User: The binder covers a largely hydrophobic surface of helices and an adjoining loop on a SpoIIAA-like protein from Flavobacteriaceae.

Target: MLTSISDLQVEATYKLDYATVYIYDYFMLSTVNEGVVFDKEKCNEFMSIANTYFKDKSFAYISLRNQSYTVDPTCYFYLRNLTNLKAMAIVSTKEIDFFNFNIENFFYKKNMKIFHDKKSAYIWINRVLKIKNY

Starting minibinder: MKKKKKKWKLISAILHYKELPDGDYEITIKFHFGDEDDPNDPGVVTVRLRIDKDGNVYLEDVEKVGDDDDDDDDEPYDFVLQIILPLLKRRQ

Predicted starting complex, target first:
Amino acid sequence: MLTSISDLQVEATYKLDYATVYIYDYFMLSTVNEGVVFDKEKCNEFMSIANTYFKDKSFAYISLRNQSYTVDPTCYFYLRNLTNLKAMAIVSTKEIDFFNFNIENFFYKKNMKIFHDKKSAYIWINRVLKIKNY
Amino acid sequence: MKKKKKKWKLISAILHYKELPDGDYEITIKFHFGDEDDPNDPGVVTVRLRIDKDGNVYLEDVEKVGDDDDDDDDEPYDFVLQIILPLLKRRQ
Repeated sequence: MLTSISDLQVEATYKLDYATVYIYDYFMLSTVNEGVVFDKEKCNEFMSIANTYFKDKSFAYISLRNQSYTVDPTCYFYLRNLTNLKAMAIVSTKEIDFFNFNIENFFYKKNMKIFHDKKSAYIWINRVLKIKNY
Repeated sequence: MKKKKKKWKLISAILHYKELPDGDYEITIKFHFGDEDDPNDPGVVTVRLRIDKDGNVYLEDVEKVGDDDDDDDDEPYDFVLQIILPLLKRRQ
């Protein structure tokens, strides 16, 4: 039975001054605050958090883009080095984010997709990680 | 004798967009090139794109600062164009 993300146990929550990061059993989910520039230093902090919880197992990342913020796409050069990050999902209802995805994907060039809703992203990461329906 | 060649690398890229009153988007991408150990030798390529209501993408401007006309084949401008030009083309 497929469940909603809201029904899952959160293992940890990091409330940063620019973002909130939620850690689940096999994926990381984040929101970034309005107007933030997501740069190399913020990316390094996200990677440090991920390494704390997932260094020995496959995981996925869901980025919720409910707020307008700026991403430095060279951050993807660092993220692509995480060999255990198997799926990166972006969730947005803004058409401009779908355009920007093409630019960001040029830098990442790994398993990344953009979705209109969290449920679609969750289904996809479960499929990539071969997670049985809970 | 050994010349010090200027080697550009991409330091950062900042993508900013805004919605215009007519519903189009203006997209600005600032690509910062240079050596991280030499902050007084920066190169910046700024690209301005427009996306209309139908999803068509137009290149409005490319501005270069710190253009060094005299030496390398691997110009930051050419790198940026490799990223941008495919976005402008439409299938026939």

What do the binder substitutions Ile27Leu and Phe31Tyr do?

Reply: They are predicted to destabilize the complex. All structures and outcomes here are computed, not measured. In the binder's second strand, Ile27 rests against target Ile96 and Phe99, while Phe31 grazes target Phe107. The variant has no reliable pose, leaving the cause open.

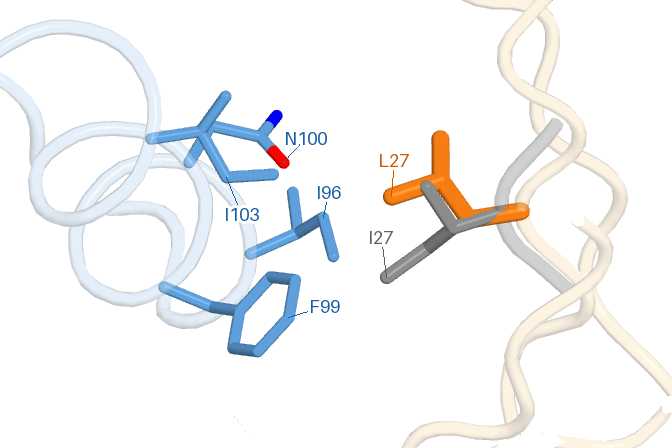
Ile27Leu overlaid on the earlier pose near target Ile96 and Phe99, with the old side chain gray, the new orange and target residues blue. Only one of the repeated predictions is pictured each time, with dashes for its possible hydrogen bonds; only those that persist from model to model count as bonds in the text.

User: What about Ser12Arg and Leu15Gln, in the first strand?

Reply: Predicted stability hardly changes. Position 12 still brushes target Asp72 and Thr74. Gln15 trades leucine's packing against target Asn100 and Ile103 for a hydrogen bond to Asn100, perhaps an even exchange.

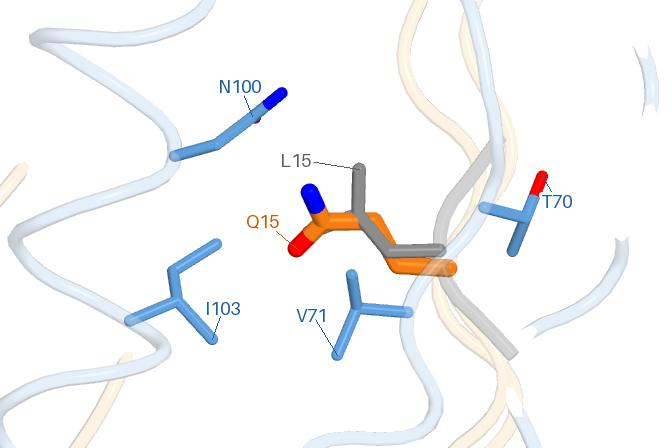
Leu15Gln near target Asn100 and Ile103.

User: And Tyr17Asn with Arg91Gly?

Reply: The prediction is about level, though doubtful because the variant's pose is uncertain. In the starting binder, Tyr17 hydrogen-bonds to target Ser68 and leans on target Ile96; loop residue Arg91 makes no lasting contact.

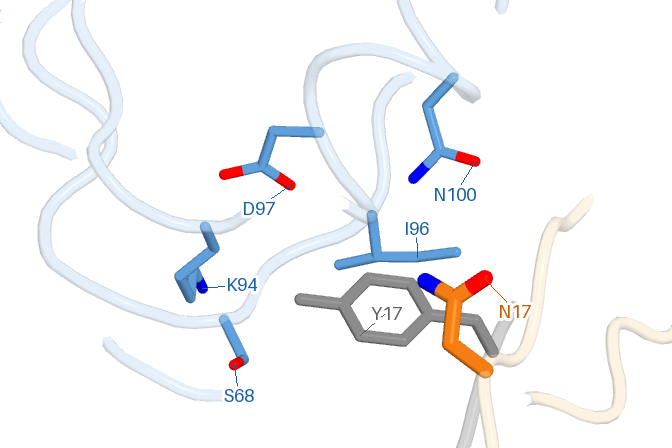
Tyr17Asn near target Ser68 and Ile96.

User: How do Tyr25Arg and Leu87Ile fare?

Reply: The model predicts a destabilized complex. Binder Tyr25 covers target Ile96, and Leu87, in the binder's helix, meets target Ile103. Added charge or altered branching could disturb these nonpolar contacts, but no dependable pose emerges.

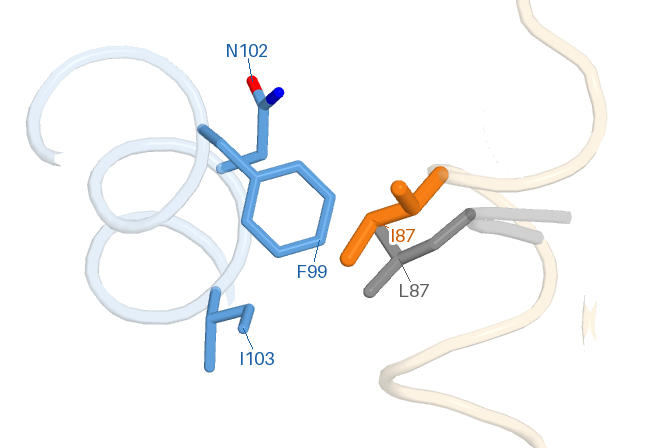
Leu87Ile near target Phe99 and Ile103.

User: What happens with Ala13Val and Leu15Ile?

Reply: This pair is predicted to stabilize the complex greatly, and becomes the running best. Val13 keeps alanine's backbone hydrogen bond to target Asp72 and contact with Pro73, and now reaches target Phe107. Ile15 retains target Ile103 and exchanges Asn100 for Pro73. Both side chains are beta-branched, which suits a strand, and they plausibly fill the hydrophobic surface better.

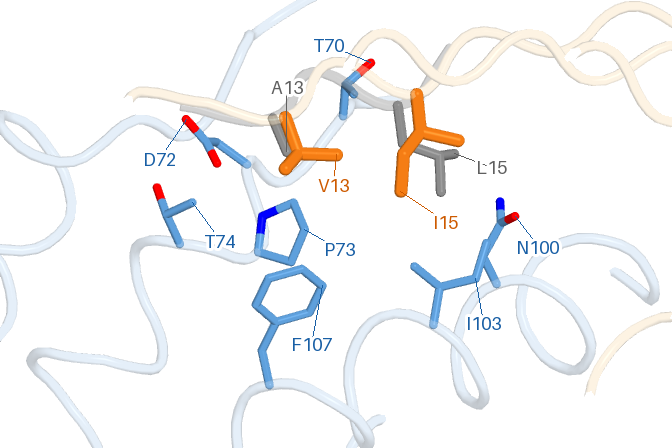
Ala13Val and Leu15Ile near target Asp72, Pro73, Ile103 and Phe107.

User: Building on that, Val57Ile and Gln82His?

Reply: Marked destabilization is predicted. Strand position 57 touches target Phe99 either way, but on the binder's helix, His82 loses glutamine's contact with target Phe106. That loss or crowding by isoleucine could be responsible.

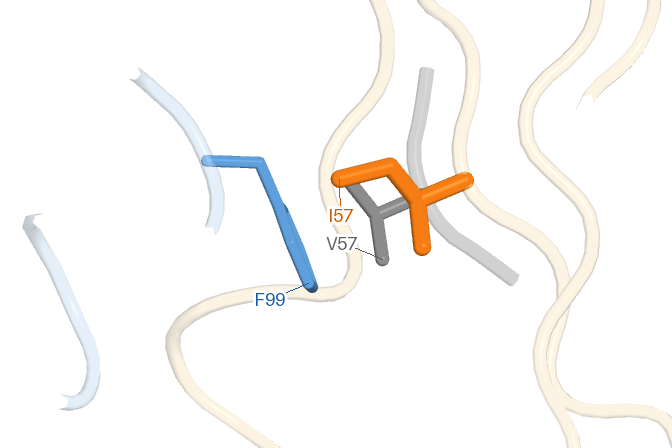
Val57Ile beside target Phe99.

User: Leu10Arg with Ser12Val?

Reply: These are predicted to destabilize the complex severely. Loop residue Leu10 lies against target Thr74, Phe77 and Phe107, while Ser12 is peripheral. A charge may sit poorly among those rings, though the variant cannot be placed reliably.

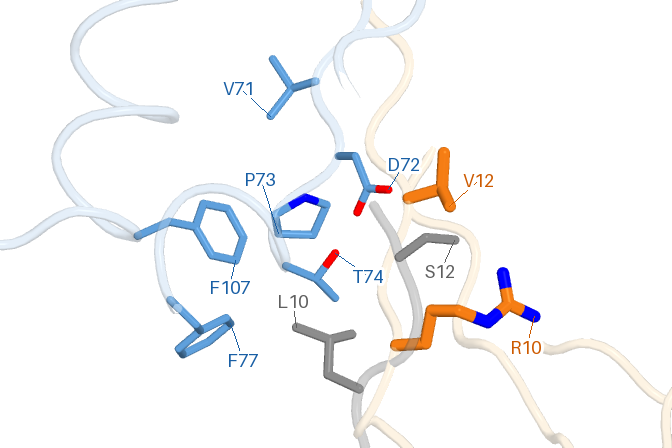
Leu10Arg and Ser12Val near target Asp72, Thr74, Phe77 and Phe107.

User: What do Leu49Ala and Ile83Met do?

Reply: They destabilize the modelled complex. In the third strand, little Ala49 no longer reaches target Phe99. Met83 keeps isoleucine's contacts with target Phe106 and Phe107, but binder Val13 and Phe79 lose Phe107, and Gln82 loses Phe106, suggesting a wider loosening.

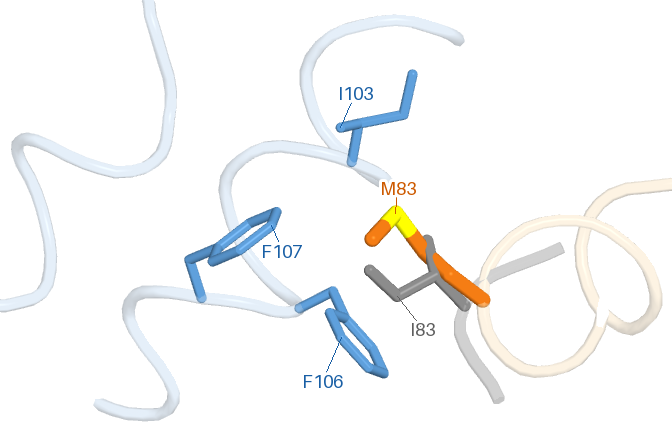
Ile83Met near target Phe106 and Phe107.

User: And Ser12Glu with Gln82Ser?

Reply: The complex is predicted to be strongly destabilized. Glutamate brings negative charge near target Asp72, and serine may be too short to replace Gln82 against target Phe106. Without a trustworthy pose, both explanations are tentative.

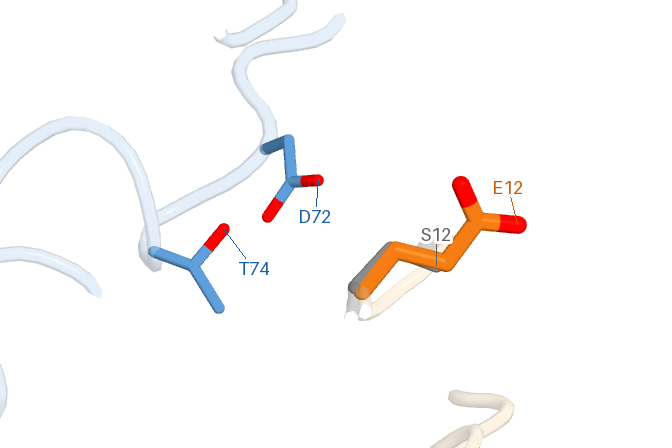
Ser12Glu overlaid on the earlier pose near target Asp72 and Thr74.

User: How about Tyr25Ile and Val57Leu?

Reply: The prediction is destabilization. Ile25 only skims target Ile96, which tyrosine's broad ring covers, while Leu57 keeps valine's contact with target Phe99. Reduced coverage may matter, although both enlargements of Val57 also accompany setbacks.

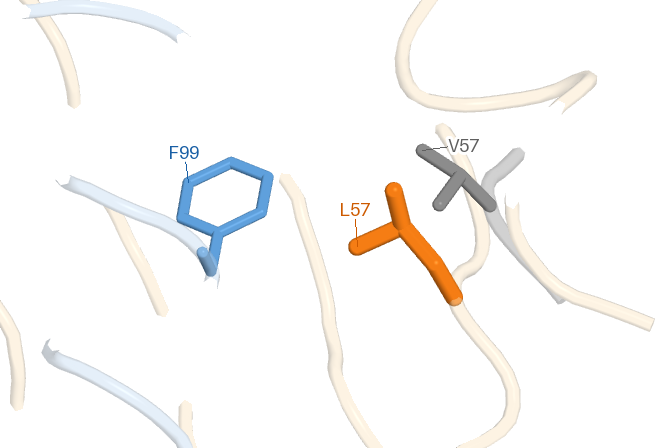
Val57Leu beside target Phe99.

User: Ile11Tyr with Ile15Ser?

Reply: Together they leave predicted stability much the same. Tyr11 keeps the backbone hydrogen bond to target Lys40 and adds another to Thr74. Ser15 gives up target Pro73 and Ile103, merely brushing Thr70. This hints that Val13 matters more than Ile15, unless the new bond compensates.

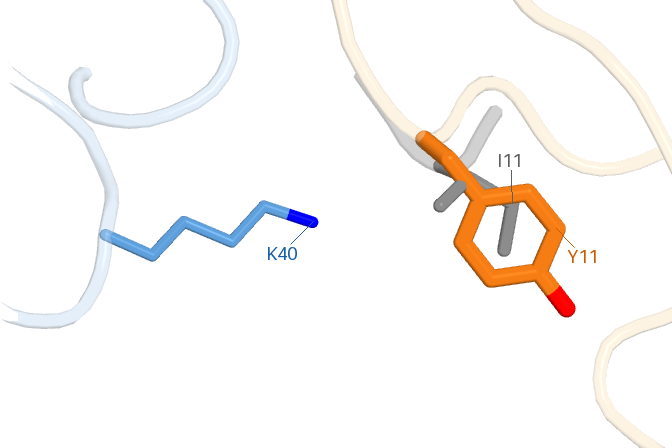
Ile11Tyr beside target Lys40.

User: What of Lys18Glu and Ile83Leu?

Reply: They are predicted to stabilize the complex, giving a new running best. Leu83 holds target Phe106 and Phe107 and adds Ile103, and leucine generally suits helices better than isoleucine. Strand position 18 makes no persistent contact either way, so Leu83 is the likelier contributor, though a charge effect remains possible.

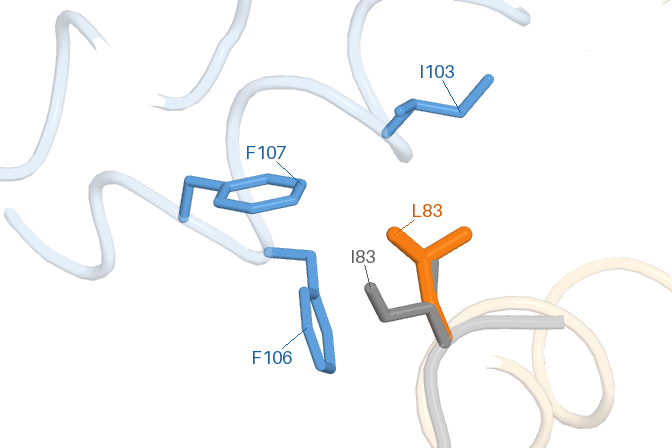
Ile83Leu near target Ile103, Phe106 and Phe107.

User: From there, Lys9Leu and Leu10Pro?

Reply: Stabilization is predicted, and both are carried forward. Leu9 reaches target Phe77, where lysine has no stable contact. Pro10 keeps target Thr74 but loses Phe107. Elsewhere, binder Ile15, Ile27 and Leu49 slip from target Ile103, Ile96 and Phe99, respectively. The new hydrophobic contact and a stiffer loop may outweigh those losses.

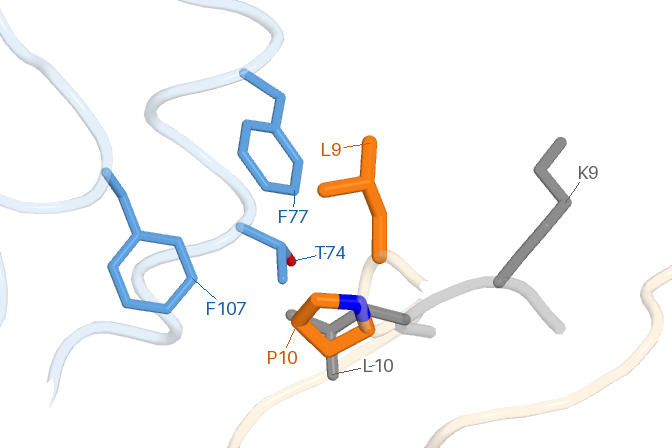
Lys9Leu and Leu10Pro near target Thr74, Phe77 and Phe107.

User: What about Ile11Glu and Leu49Ile?

Reply: This variant is predicted to destabilize the complex. Where Ile11 grazes target Thr74, Glu11 forms backbone hydrogen bonds to it and to target Lys40, and binder Ile15 regains target Ile103. Position 49 loses only a faint touch on target Phe99, so the contacts explain little.

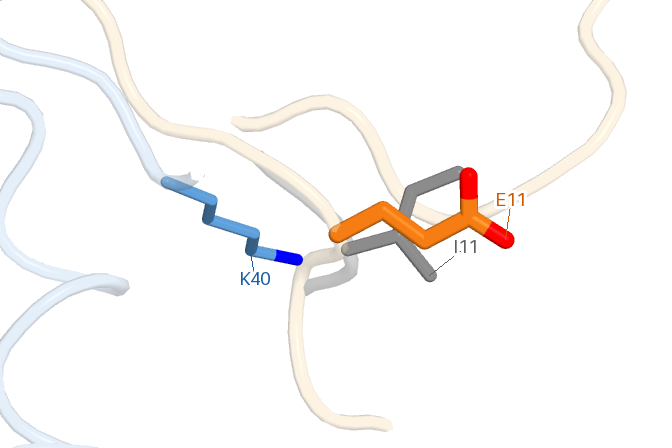
Ile11Glu beside target Lys40.

User: Phe79Tyr with Leu87Ile?

Reply: Modelling points to heavy destabilization, with no credible pose. In the running best, binder Phe79 meets target Phe106 and Phe107, and Leu87 spans target Phe99 and Ile103. A buried hydroxyl or beta-branching in the helix could be costly; both variants carrying Ile87 fare poorly.

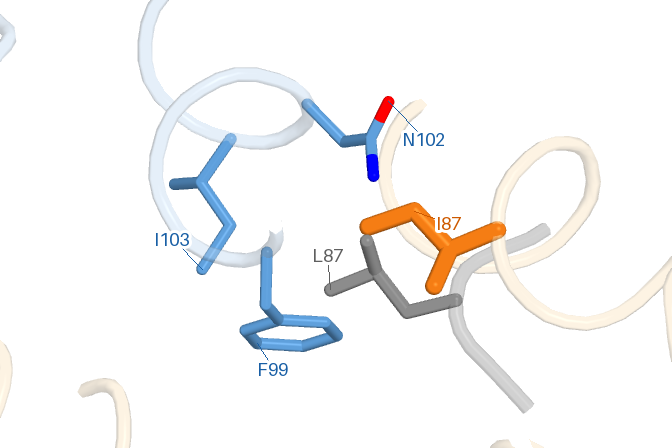
Leu87Ile near target Phe99 and Ile103.

User: And Ile11Glu with Ser12Arg?

Reply: No appreciable change is predicted. Glu11 makes a backbone hydrogen bond to target Lys40, and Arg12, like serine, only brushes target Asp72 and Thr74. Glutamate seems tolerable here, casting suspicion on Leu49Ile in its earlier pairing.

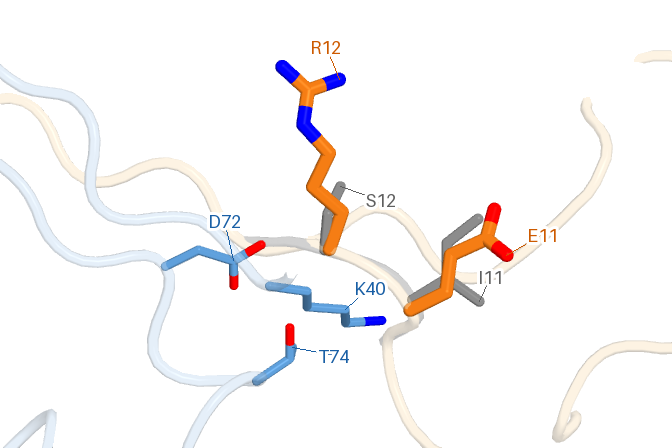
Ile11Glu and Ser12Arg near target Lys40, Asp72 and Thr74.

User: How do Ile15Val and Gln82Arg fare?

Reply: They are predicted neither to stabilize nor to destabilize the complex. Position 15 switches from target Pro73 to Ile103, and binder Tyr17 gains target Phe99. Arg82 preserves glutamine's contact with target Phe106, suggesting that a long, flexible side chain serves there.

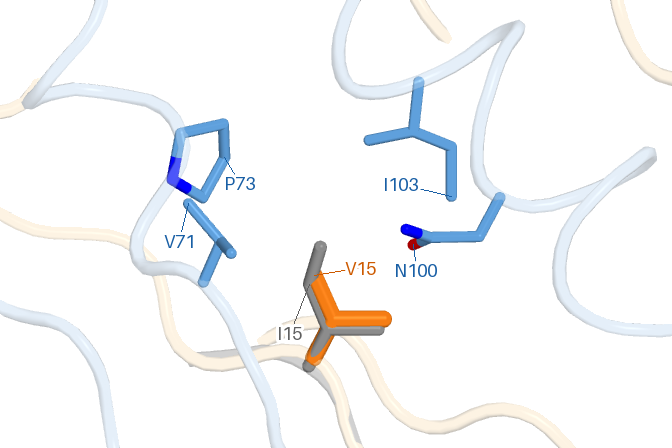
Ile15Val near target Pro73 and Ile103.

User: Which design is best overall?

Reply: The one combining Lys9Leu, Leu10Pro, Ala13Val, Leu15Ile, Lys18Glu and Ile83Leu. It is predicted to form a far more stable complex than the starting binder, with a confidently modelled interface.

Sequence: MKKKKKKWLPISVIIHYEELPDGDYEITIKFHFGDEDDPNDPGVVTVRLRIDKDGNVYLEDVEKVGDDDDDDDDEPYDFVLQLILPLLKRRQ

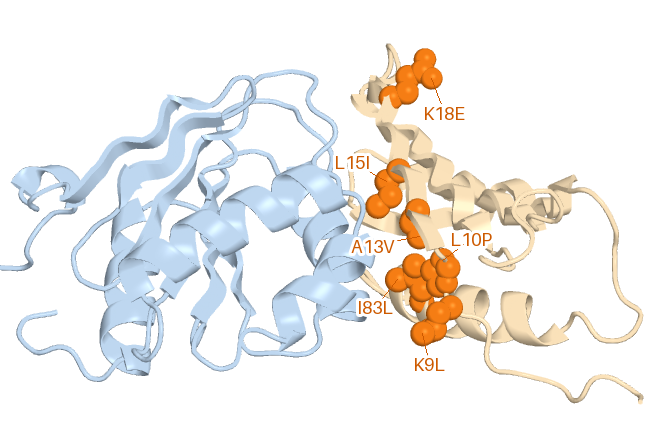
The whole final complex, with the target pale blue, the binder pale orange and side chains that differ from the start as orange spheres.

User: So what does this target want from a binder?

Reply: The predictions favor well-fitted hydrophobic side chains, though paired substitutions leave individual credit uncertain. On the first strand, they favor valine at 13, its backbone bonded to target Asp72 and its side chain against Pro73, Thr74 and Phe107. In the preceding loop, Leu9 and Pro10 cover target Phe77 and Thr74.

On the binder's helix, they favor phenylalanine at 79, leucines at 83 and 87, and glutamine or arginine at 82, together covering target Phe99, Ile103, Phe106 and Phe107. Binder Tyr17 and Tyr25 cover target Ile96, Tyr17 also hydrogen-bonds to target Asn100, and binder Ile27, Ile51 and Val57 surround target Phe99.

Binder positions 11 and 15 appear tolerant, and 12 accepts arginine. The predictions argue against variants carrying arginine at 10, valine or glutamate at 12, histidine or serine at 82, tyrosine at 79 or isoleucine at 87, and against enlarging Val57 or replacing Tyr25, Ile27 or Leu49.